The target is the cell division protein SepF from a Candidatus Aenigmatarchaeota archaeon: MGLLSDLFKGLKAEEDLMEVPEEGEERPRVNVRVEKLHDFVDVERISRLLKEGNIIFLKTAELQKKDLGEFQNSVQKLKRNCTQFGWDIVGLEEGYLILTPAFARIER

The starting binder is a 124-residue nanobody: QVQLVESGGGLVQPGGSLRLSCAASGFTVDDYLMAWFRQAPGKEREGVSWLTILTGFTTYVDSVKDRFTISRHNANNTVYLQMNMLKPEDTAIYYCAAVNNPKNPGRPSAMQYWGQGTQVTVSS

Predicted structure:
Amino acid sequence: MGLLSDLFKGLKAEEDLMEVPEEGEERPRVNVRVEKLHDFVDVERISRLLKEGNIIFLKTAELQKKDLGEFQNSVQKLKRNCTQFGWDIVGLEEGYLILTPAFARIER
Amino acid sequence: QVQLVESGGGLVQPGGSLRLSCAASGFTVDDYLMAWFRQAPGKEREGVSWLTILTGFTTYVDSVKDRFTISRHNANNTVYLQMNMLKPEDTAIYYCAAVNNPKNPGRPSAMQYWGQGTQVTVSS
């Protein structure tokens, strides 16, 4: 919860401070989205968001509790898509995932 | 050739601690549900704790909750079970297990692969 809010604030603060000649053409716009994985069908939605260049903070805990098999199938498909499209994925504690589009990498 | 090798068992006094290790080969521990089971003398094998694929979401049976901690270390392809505040009731053979597509991970029949087990004995 707080991590993504802090990232959003950081991006907005930098944008507010960089009003001048460097802002226009060279400042990429990257959205970080907080999403929830409800079922296997959501894998396509999350993948579409990644194709659009979003960084995803994905909550999976509810699906894990509801249907462990569907959770594992969904995450397996996300991992395969990450390999196929050059995205990155890492698991965090308490069932959260971070996924990044091809232009970004997760330092480990 | 999938292989799971447990280590770290032994004799410990009540209230003591042990850390069990499960070294995996033939697959990446990050791609499977990884579980610890135990079998006490005269009892059926029962699930103790498990980790889900990638996210590290953990589950513990009530009898070990807040005393045992399961963890995954991808760099050495190993899963651990840190066991604290050990009781005589924790005496058992502890088994590492894995499954790709889990259904009821607390049941032995849900697992695809098993280690050979490591003995944990808690006694004065």

The site spans a helical stretch of SepF from Q64 to R80 and the strand residues I89 to L92 and L97. Numbering is sequential along each chain and follows no antibody scheme. All structures here are modeled, and every effect on binding is a prediction drawn from them. Each step substitutes binder residues in the incumbent, the best design so far.

## Step 1: I53V

I53V shortens a CDR2 side chain whose contacts are unknown, since the starting design has no reliable placement on SepF. The predicted affinity trails that of the incumbent. The variant is also unplaced, so contacts offer no explanation.

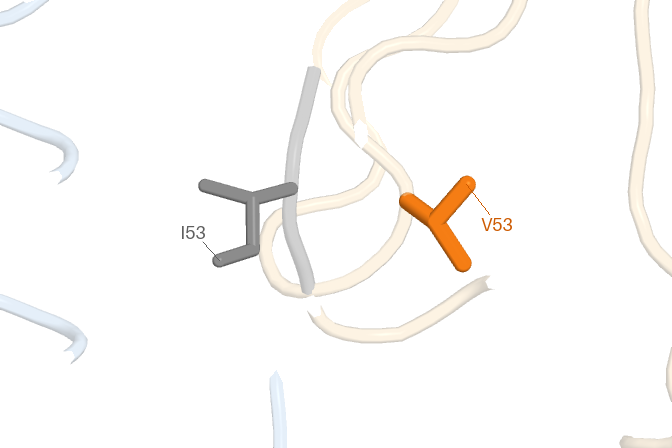
I53V, with the old binder laid onto the new pose, the old side chain gray and the new orange; target residues, otherwise blue, are too distant to be drawn. Here and below, any dashes link polar atoms that lie close in one sampled model; some don't hold up in repeat predictions, and the text doesn't count them.

## Step 2: T52A/I53S/L54F

T52A/I53S/L54F rewrites a run of CDR2 in the same unplaced design. Predicted affinity improves, and the variant becomes the incumbent. A defined pose emerges: A52 rests against target F71, S53 hydrogen-bonds to Q72 and Q76, and F54 lies on V75, K79 and I89. Pairing hydrogen bonds with nonpolar packing plausibly anchors the loop, though the credit cannot be divided here.

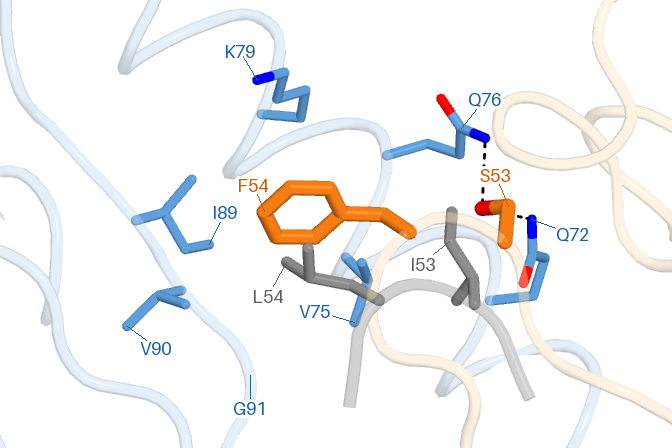
L54F and I53S with target Q72, V75, Q76, K79 and I89.

## Step 3: P102V

P102V replaces a CDR3 proline that packs against target Q72 and makes a backbone hydrogen bond to N73. Modeled binding improves, and V102 is carried forward. Both contacts persist, while binder P105 loses touch with target G69. The contacts do not explain the gain; valine may let the backbone settle more comfortably.

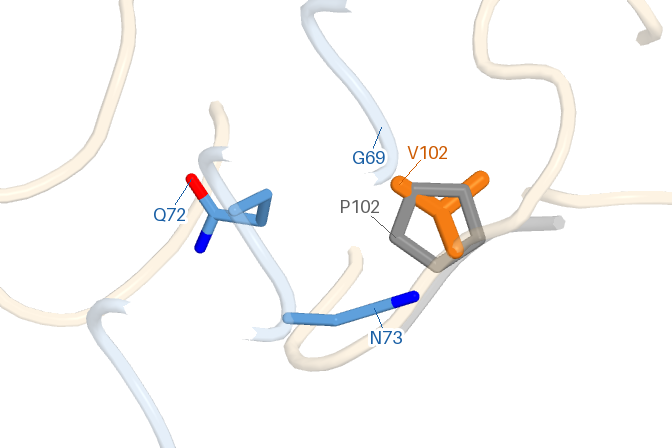
P102V with target G69, Q72 and N73.

## Step 4: L33M/T55S/V99L

In L33M/T55S/V99L, the original L33 of CDR1 packs against target L68 and Q72, and V99 of CDR3 grazes Q72. T55 of CDR2 hydrogen-bonds to Q64 and lies against F71 and L97. The substitutions are expected to weaken binding greatly. No dependable pose remains, which suggests that shape matters even among similar side chains, although no single culprit is identified.

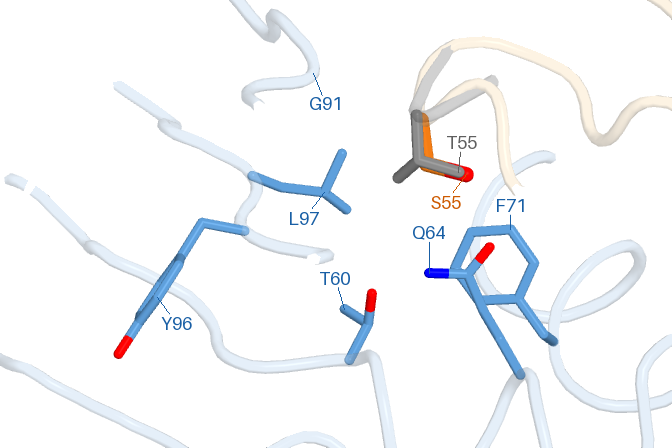
T55S, with the variant laid onto the earlier pose, near target Q64, F71 and L97.

## Step 5: F57Y

F57Y adds a hydroxyl to a CDR2 ring that lies against target Q64 and K65. In the model, the variant outperforms the incumbent and replaces it. Y57 keeps the same partners. A hydroxyl may suit these polar neighbors, but no new hydrogen bond accounts for the gain.

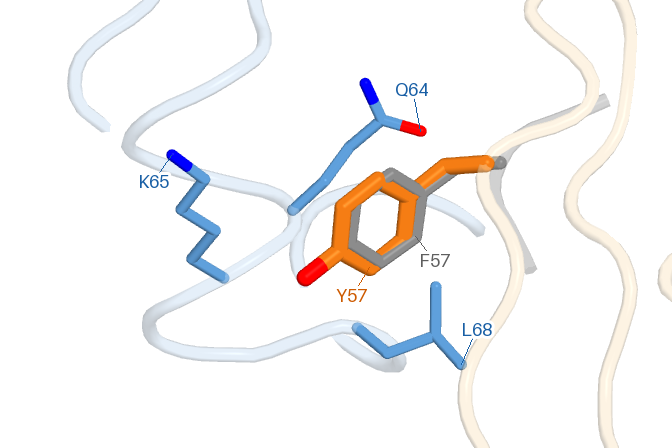
F57Y with target Q64, K65 and L68.

## Step 6: F54G

F54G removes the CDR2 side chain resting on target V75 and K79. The predicted affinity falls far below the incumbent's. The binder no longer docks convincingly. The ring probably anchors it by covering the valine and the lysine's aliphatic stem, and glycine may also loosen the loop.

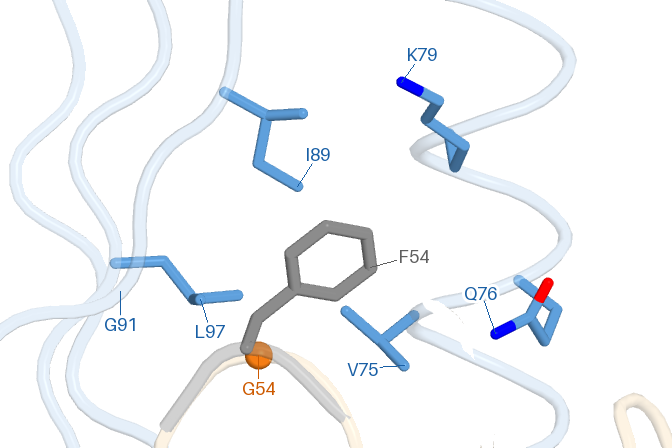
F54G, with the variant laid onto the earlier pose, near target V75, K79 and I89.

## Step 7: A52V/Y57F/N100G

In A52V/Y57F/N100G, the original A52 touches target F71, and Y57 touches Q64 and K65. N100 of CDR3 packs against Q76 and bonds to Q72 through the backbone. Computed affinity declines. V52 and F57 both reach L68 and binder F54 gains I89 and V90, but G100 loses Q76 and binder S53 loses its hydrogen bonds. Giving up the tyrosine favored in step 5 may contribute.

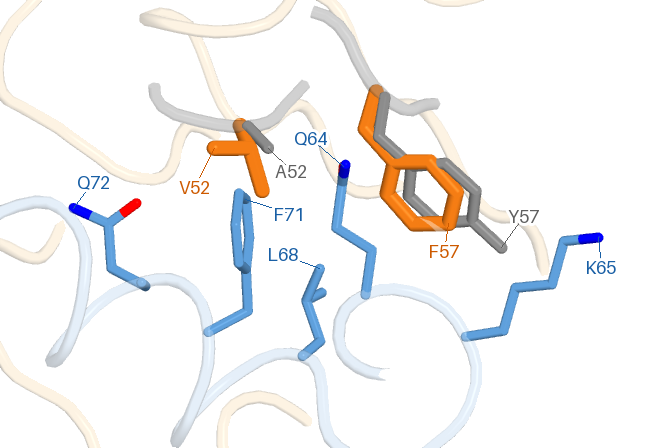
A52V and Y57F with target Q64, K65, L68 and F71.

## Step 8: S53V/F54L/V102Q

S53V/F54L/V102Q replaces the serine bonded to target Q72 and Q76, the ring on V75 and K79, and the valine against Q72 and N73. Predicted binding weakens sharply. V53 makes no lasting contact, L54 shifts to G91 and L97, and Q102 keeps only the backbone bond to N73. Binder N101 also loses its bond to N73. The grip on the helix seems to loosen at several points together.

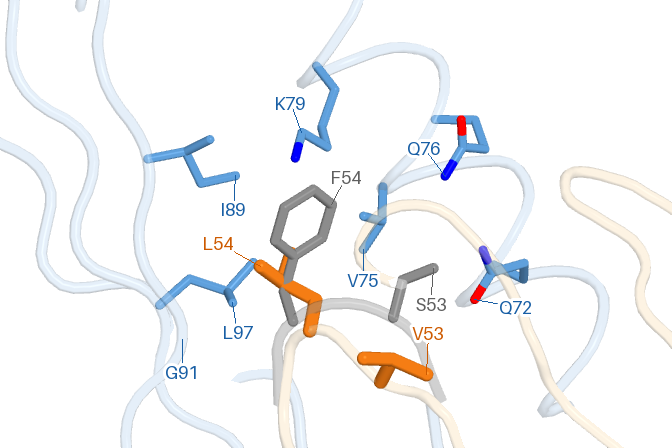
F54L and S53V with target Q72, V75, Q76, K79, G91 and L97.

## Step 9: F54N/T55F/T59K

F54N/T55F/T59K alters three CDR2 residues: F54 on target V75 and K79, T55 bonded to Q64 beside F71, G95 and L97, and T59, which brushes L68. A large loss of binding is expected. The pose becomes uncertain. Losing the F54 ring could suffice, as in step 6, though crowding at position 55 is also plausible.

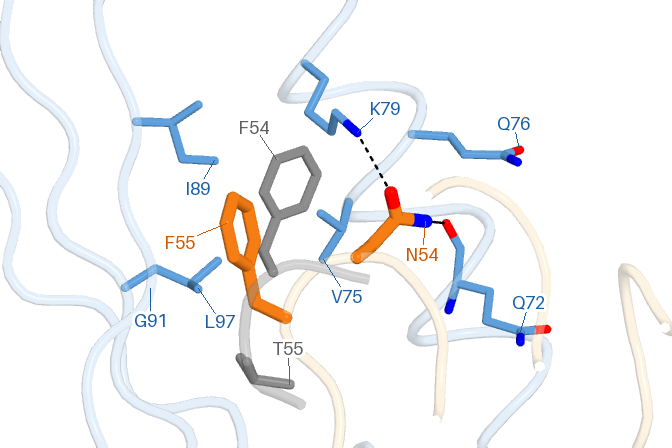
T55F and F54N with target V75, K79, I89 and L97.

## Step 10: L33F/Y57W/N101E

L33F/Y57W/N101E enlarges the residues lying on target L68/Q72 and Q64/K65, and puts a charge in place of CDR3's N101, which bonds to N73 and packs against Q76. The modeled variant badly underperforms the incumbent. It has no reliable pose, and the effects of bulk and charge cannot be separated.

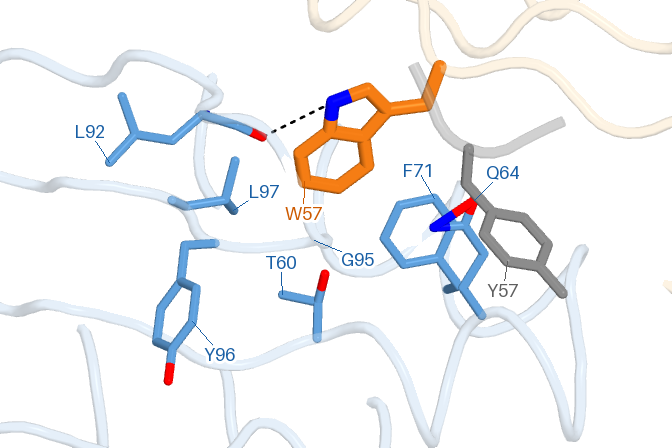
Y57W with target Q64, F71, L92 and L97.

## Step 11: N101T

N101T alone replaces the asparagine that bonds to target N73 and touches Q76. The predicted affinity roughly equals that of the incumbent, which is retained. T101 packs against both residues without the hydrogen bond, suggesting that this bond is dispensable.

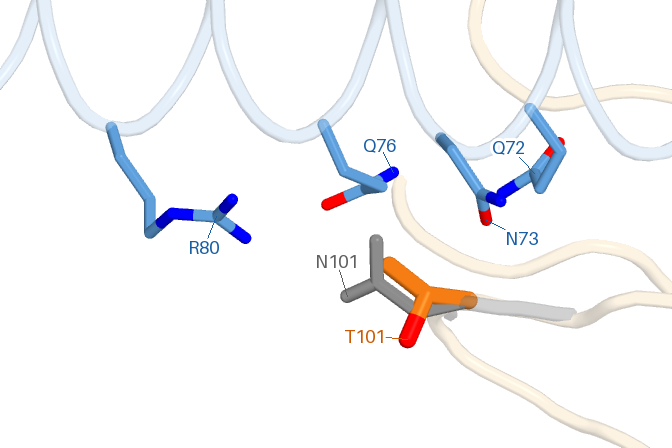
N101T with target Q72, N73, Q76 and R80.

## Step 12: L33V

L33V shortens the CDR1 side chain against target L68 and Q72. Computed affinity declines steeply. The model can no longer place the binder with confidence, perhaps because valine leaves a gap. Since the variants carrying methionine or phenylalanine here also lost their poses, leucine's particular shape may matter.

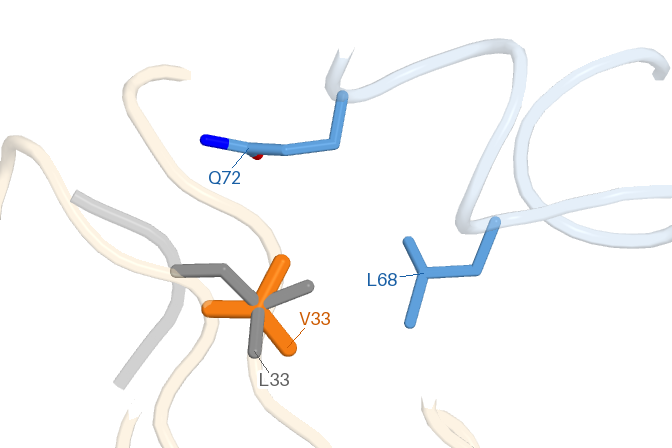
L33V with target L68 and Q72.

## Step 13: N100K

N100K puts a long, charged side chain where asparagine packs against target Q76 and bonds to Q72 through the backbone. Predicted binding holds about steady, and the incumbent stays. K100 preserves both contacts, probably because the bond needs no particular side chain and lysine's stem can cover Q76.

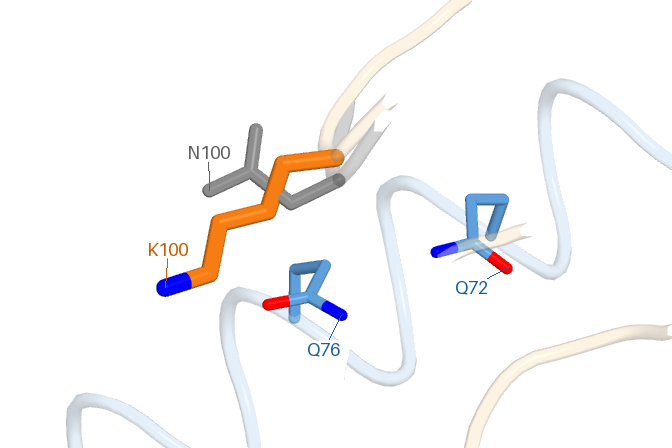
N100K with target Q72 and Q76.

## Step 14: D31Y/S53H/Y57D

In D31Y/S53H/Y57D, the original D31 of CDR1 makes a backbone bond to target Q76, S53 bonds to Q72 and Q76, and Y57 lies on Q64 and K65. The combination is expected to weaken binding severely. No convincing pose survives. Two new rings may crowd the helix while aspartate gives up the tyrosine's packing.

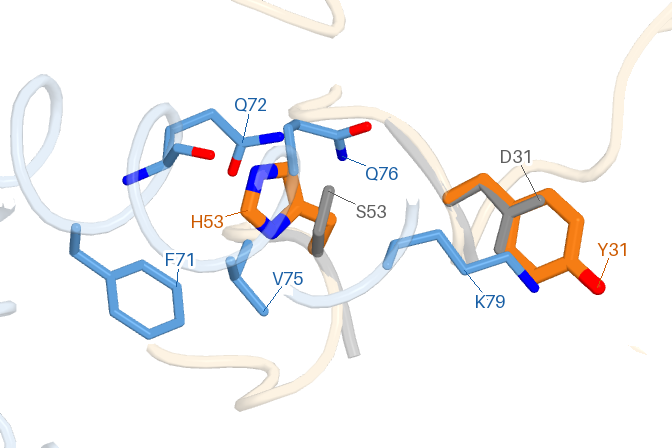
S53H and D31Y, with the variant laid onto the earlier pose, near target Q72, Q76 and K79.

## Step 15: T55Y

T55Y enlarges the threonine that bonds to target Q64 and nestles against F71, G95 and L97. By prediction, the variant underperforms the incumbent. Y55 touches only G91, although binder Y57 gains a backbone bond to Q64. The ring appears too large for the space that threonine fills.

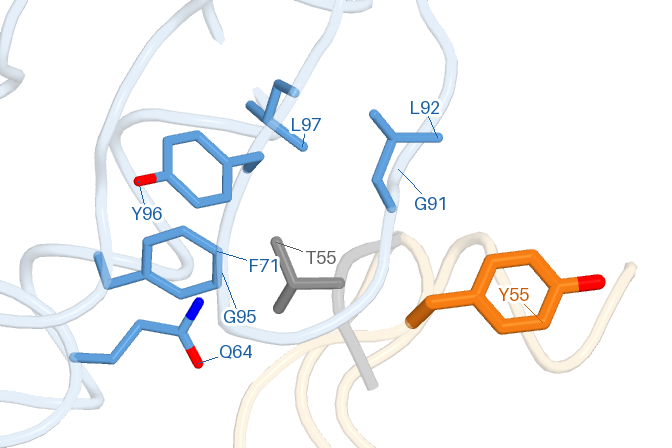
T55Y with target Q64, F71, G91, G95 and L97.

## Step 16: V102L

V102L lengthens the residue that packs against target Q72 and makes a backbone bond to N73. The predicted affinity trails the incumbent's by a wide margin. The backbone bond survives, but the Q72 packing and binder N101's bond to N73 disappear, as they did with glutamine in step 8. A longer side chain probably displaces CDR3.

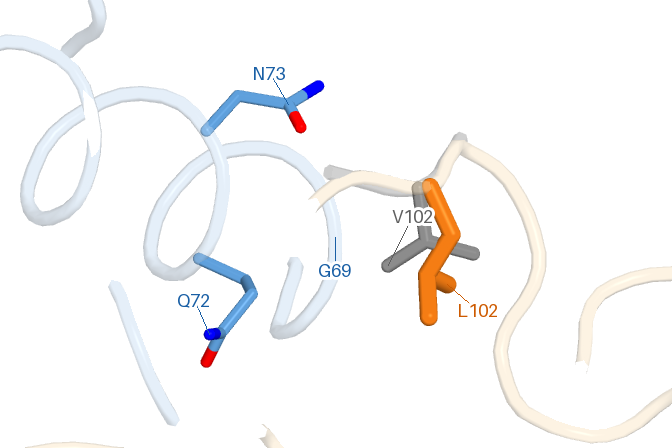
V102L with target G69, Q72 and N73.

## Step 17: P105I

P105I replaces a CDR3 proline lying against target L68. Computed affinity improves, and the variant becomes the incumbent. I105 still meets L68. Binder F54 gains I89 and V90 and D31 gains a backbone bond to Q72, while W50 leaves L68 and S53 loses its bonds to Q72. A similar shift accompanied the decline in step 7, so it is not a sufficient explanation; isoleucine may simply fit L68 better.

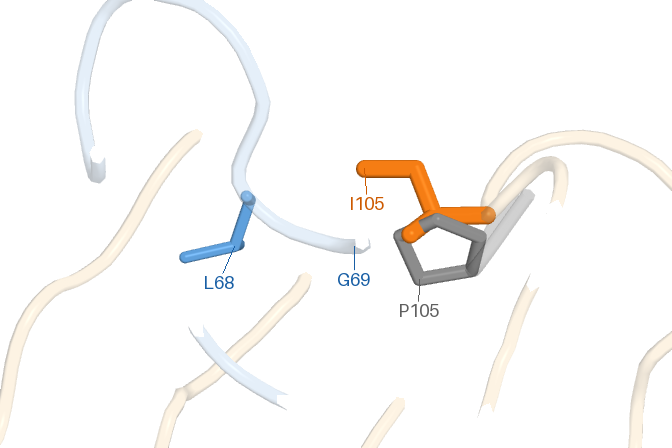
P105I with target L68 and G69.

## What SepF asks of a binder

The best design overall, T52A/I53S/L54F/F57Y/P102V/P105I, has a confidently modeled interface and is predicted to bind far better than the start: QVQLVESGGGLVQPGGSLRLSCAASGFTVDDYLMAWFRQAPGKEREGVSWLASFTGYTTYVDSVKDRFTISRHNANNTVYLQMNMLKPEDTAIYYCAAVNNVKNIGRPSAMQYWGQGTQVTVSS

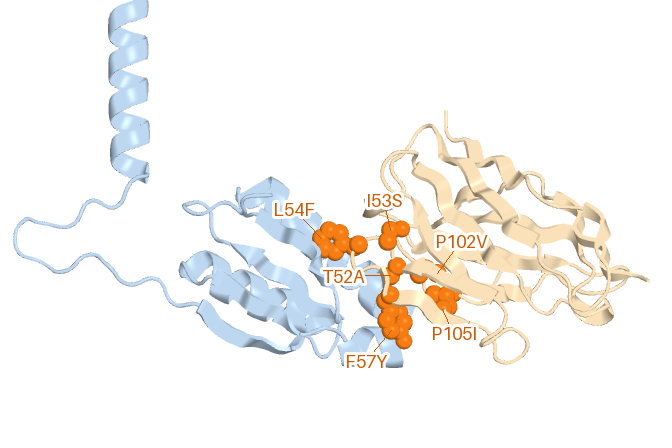
The final complex, with SepF pale blue, the binder pale orange and side chains that differ from the start as orange spheres.

The predictions favor nonpolar side chains of well-matched size. Binder F54 covers target V75, K79 and the adjoining strand residues, L33 and I105 meet L68, and A52 sits against F71. At the Q64 end, the models prefer threonine at 55 for its compactness and hydrogen bond, and tyrosine over phenylalanine at 57. Valine is preferred at 102, where it now lies against G69.

Backbone hydrogen bonds from binder D31, N100 and V102 hold target Q72, N73 and Q76, and D31 also forms a salt bridge with K79. Position 100 tolerates lysine and 101 threonine, while S53's bonds to Q72 appear dispensable. The clearest changes to avoid, according to the predictions, are removing the ring at 54, shortening L33, lengthening V102 and placing a large ring at 55.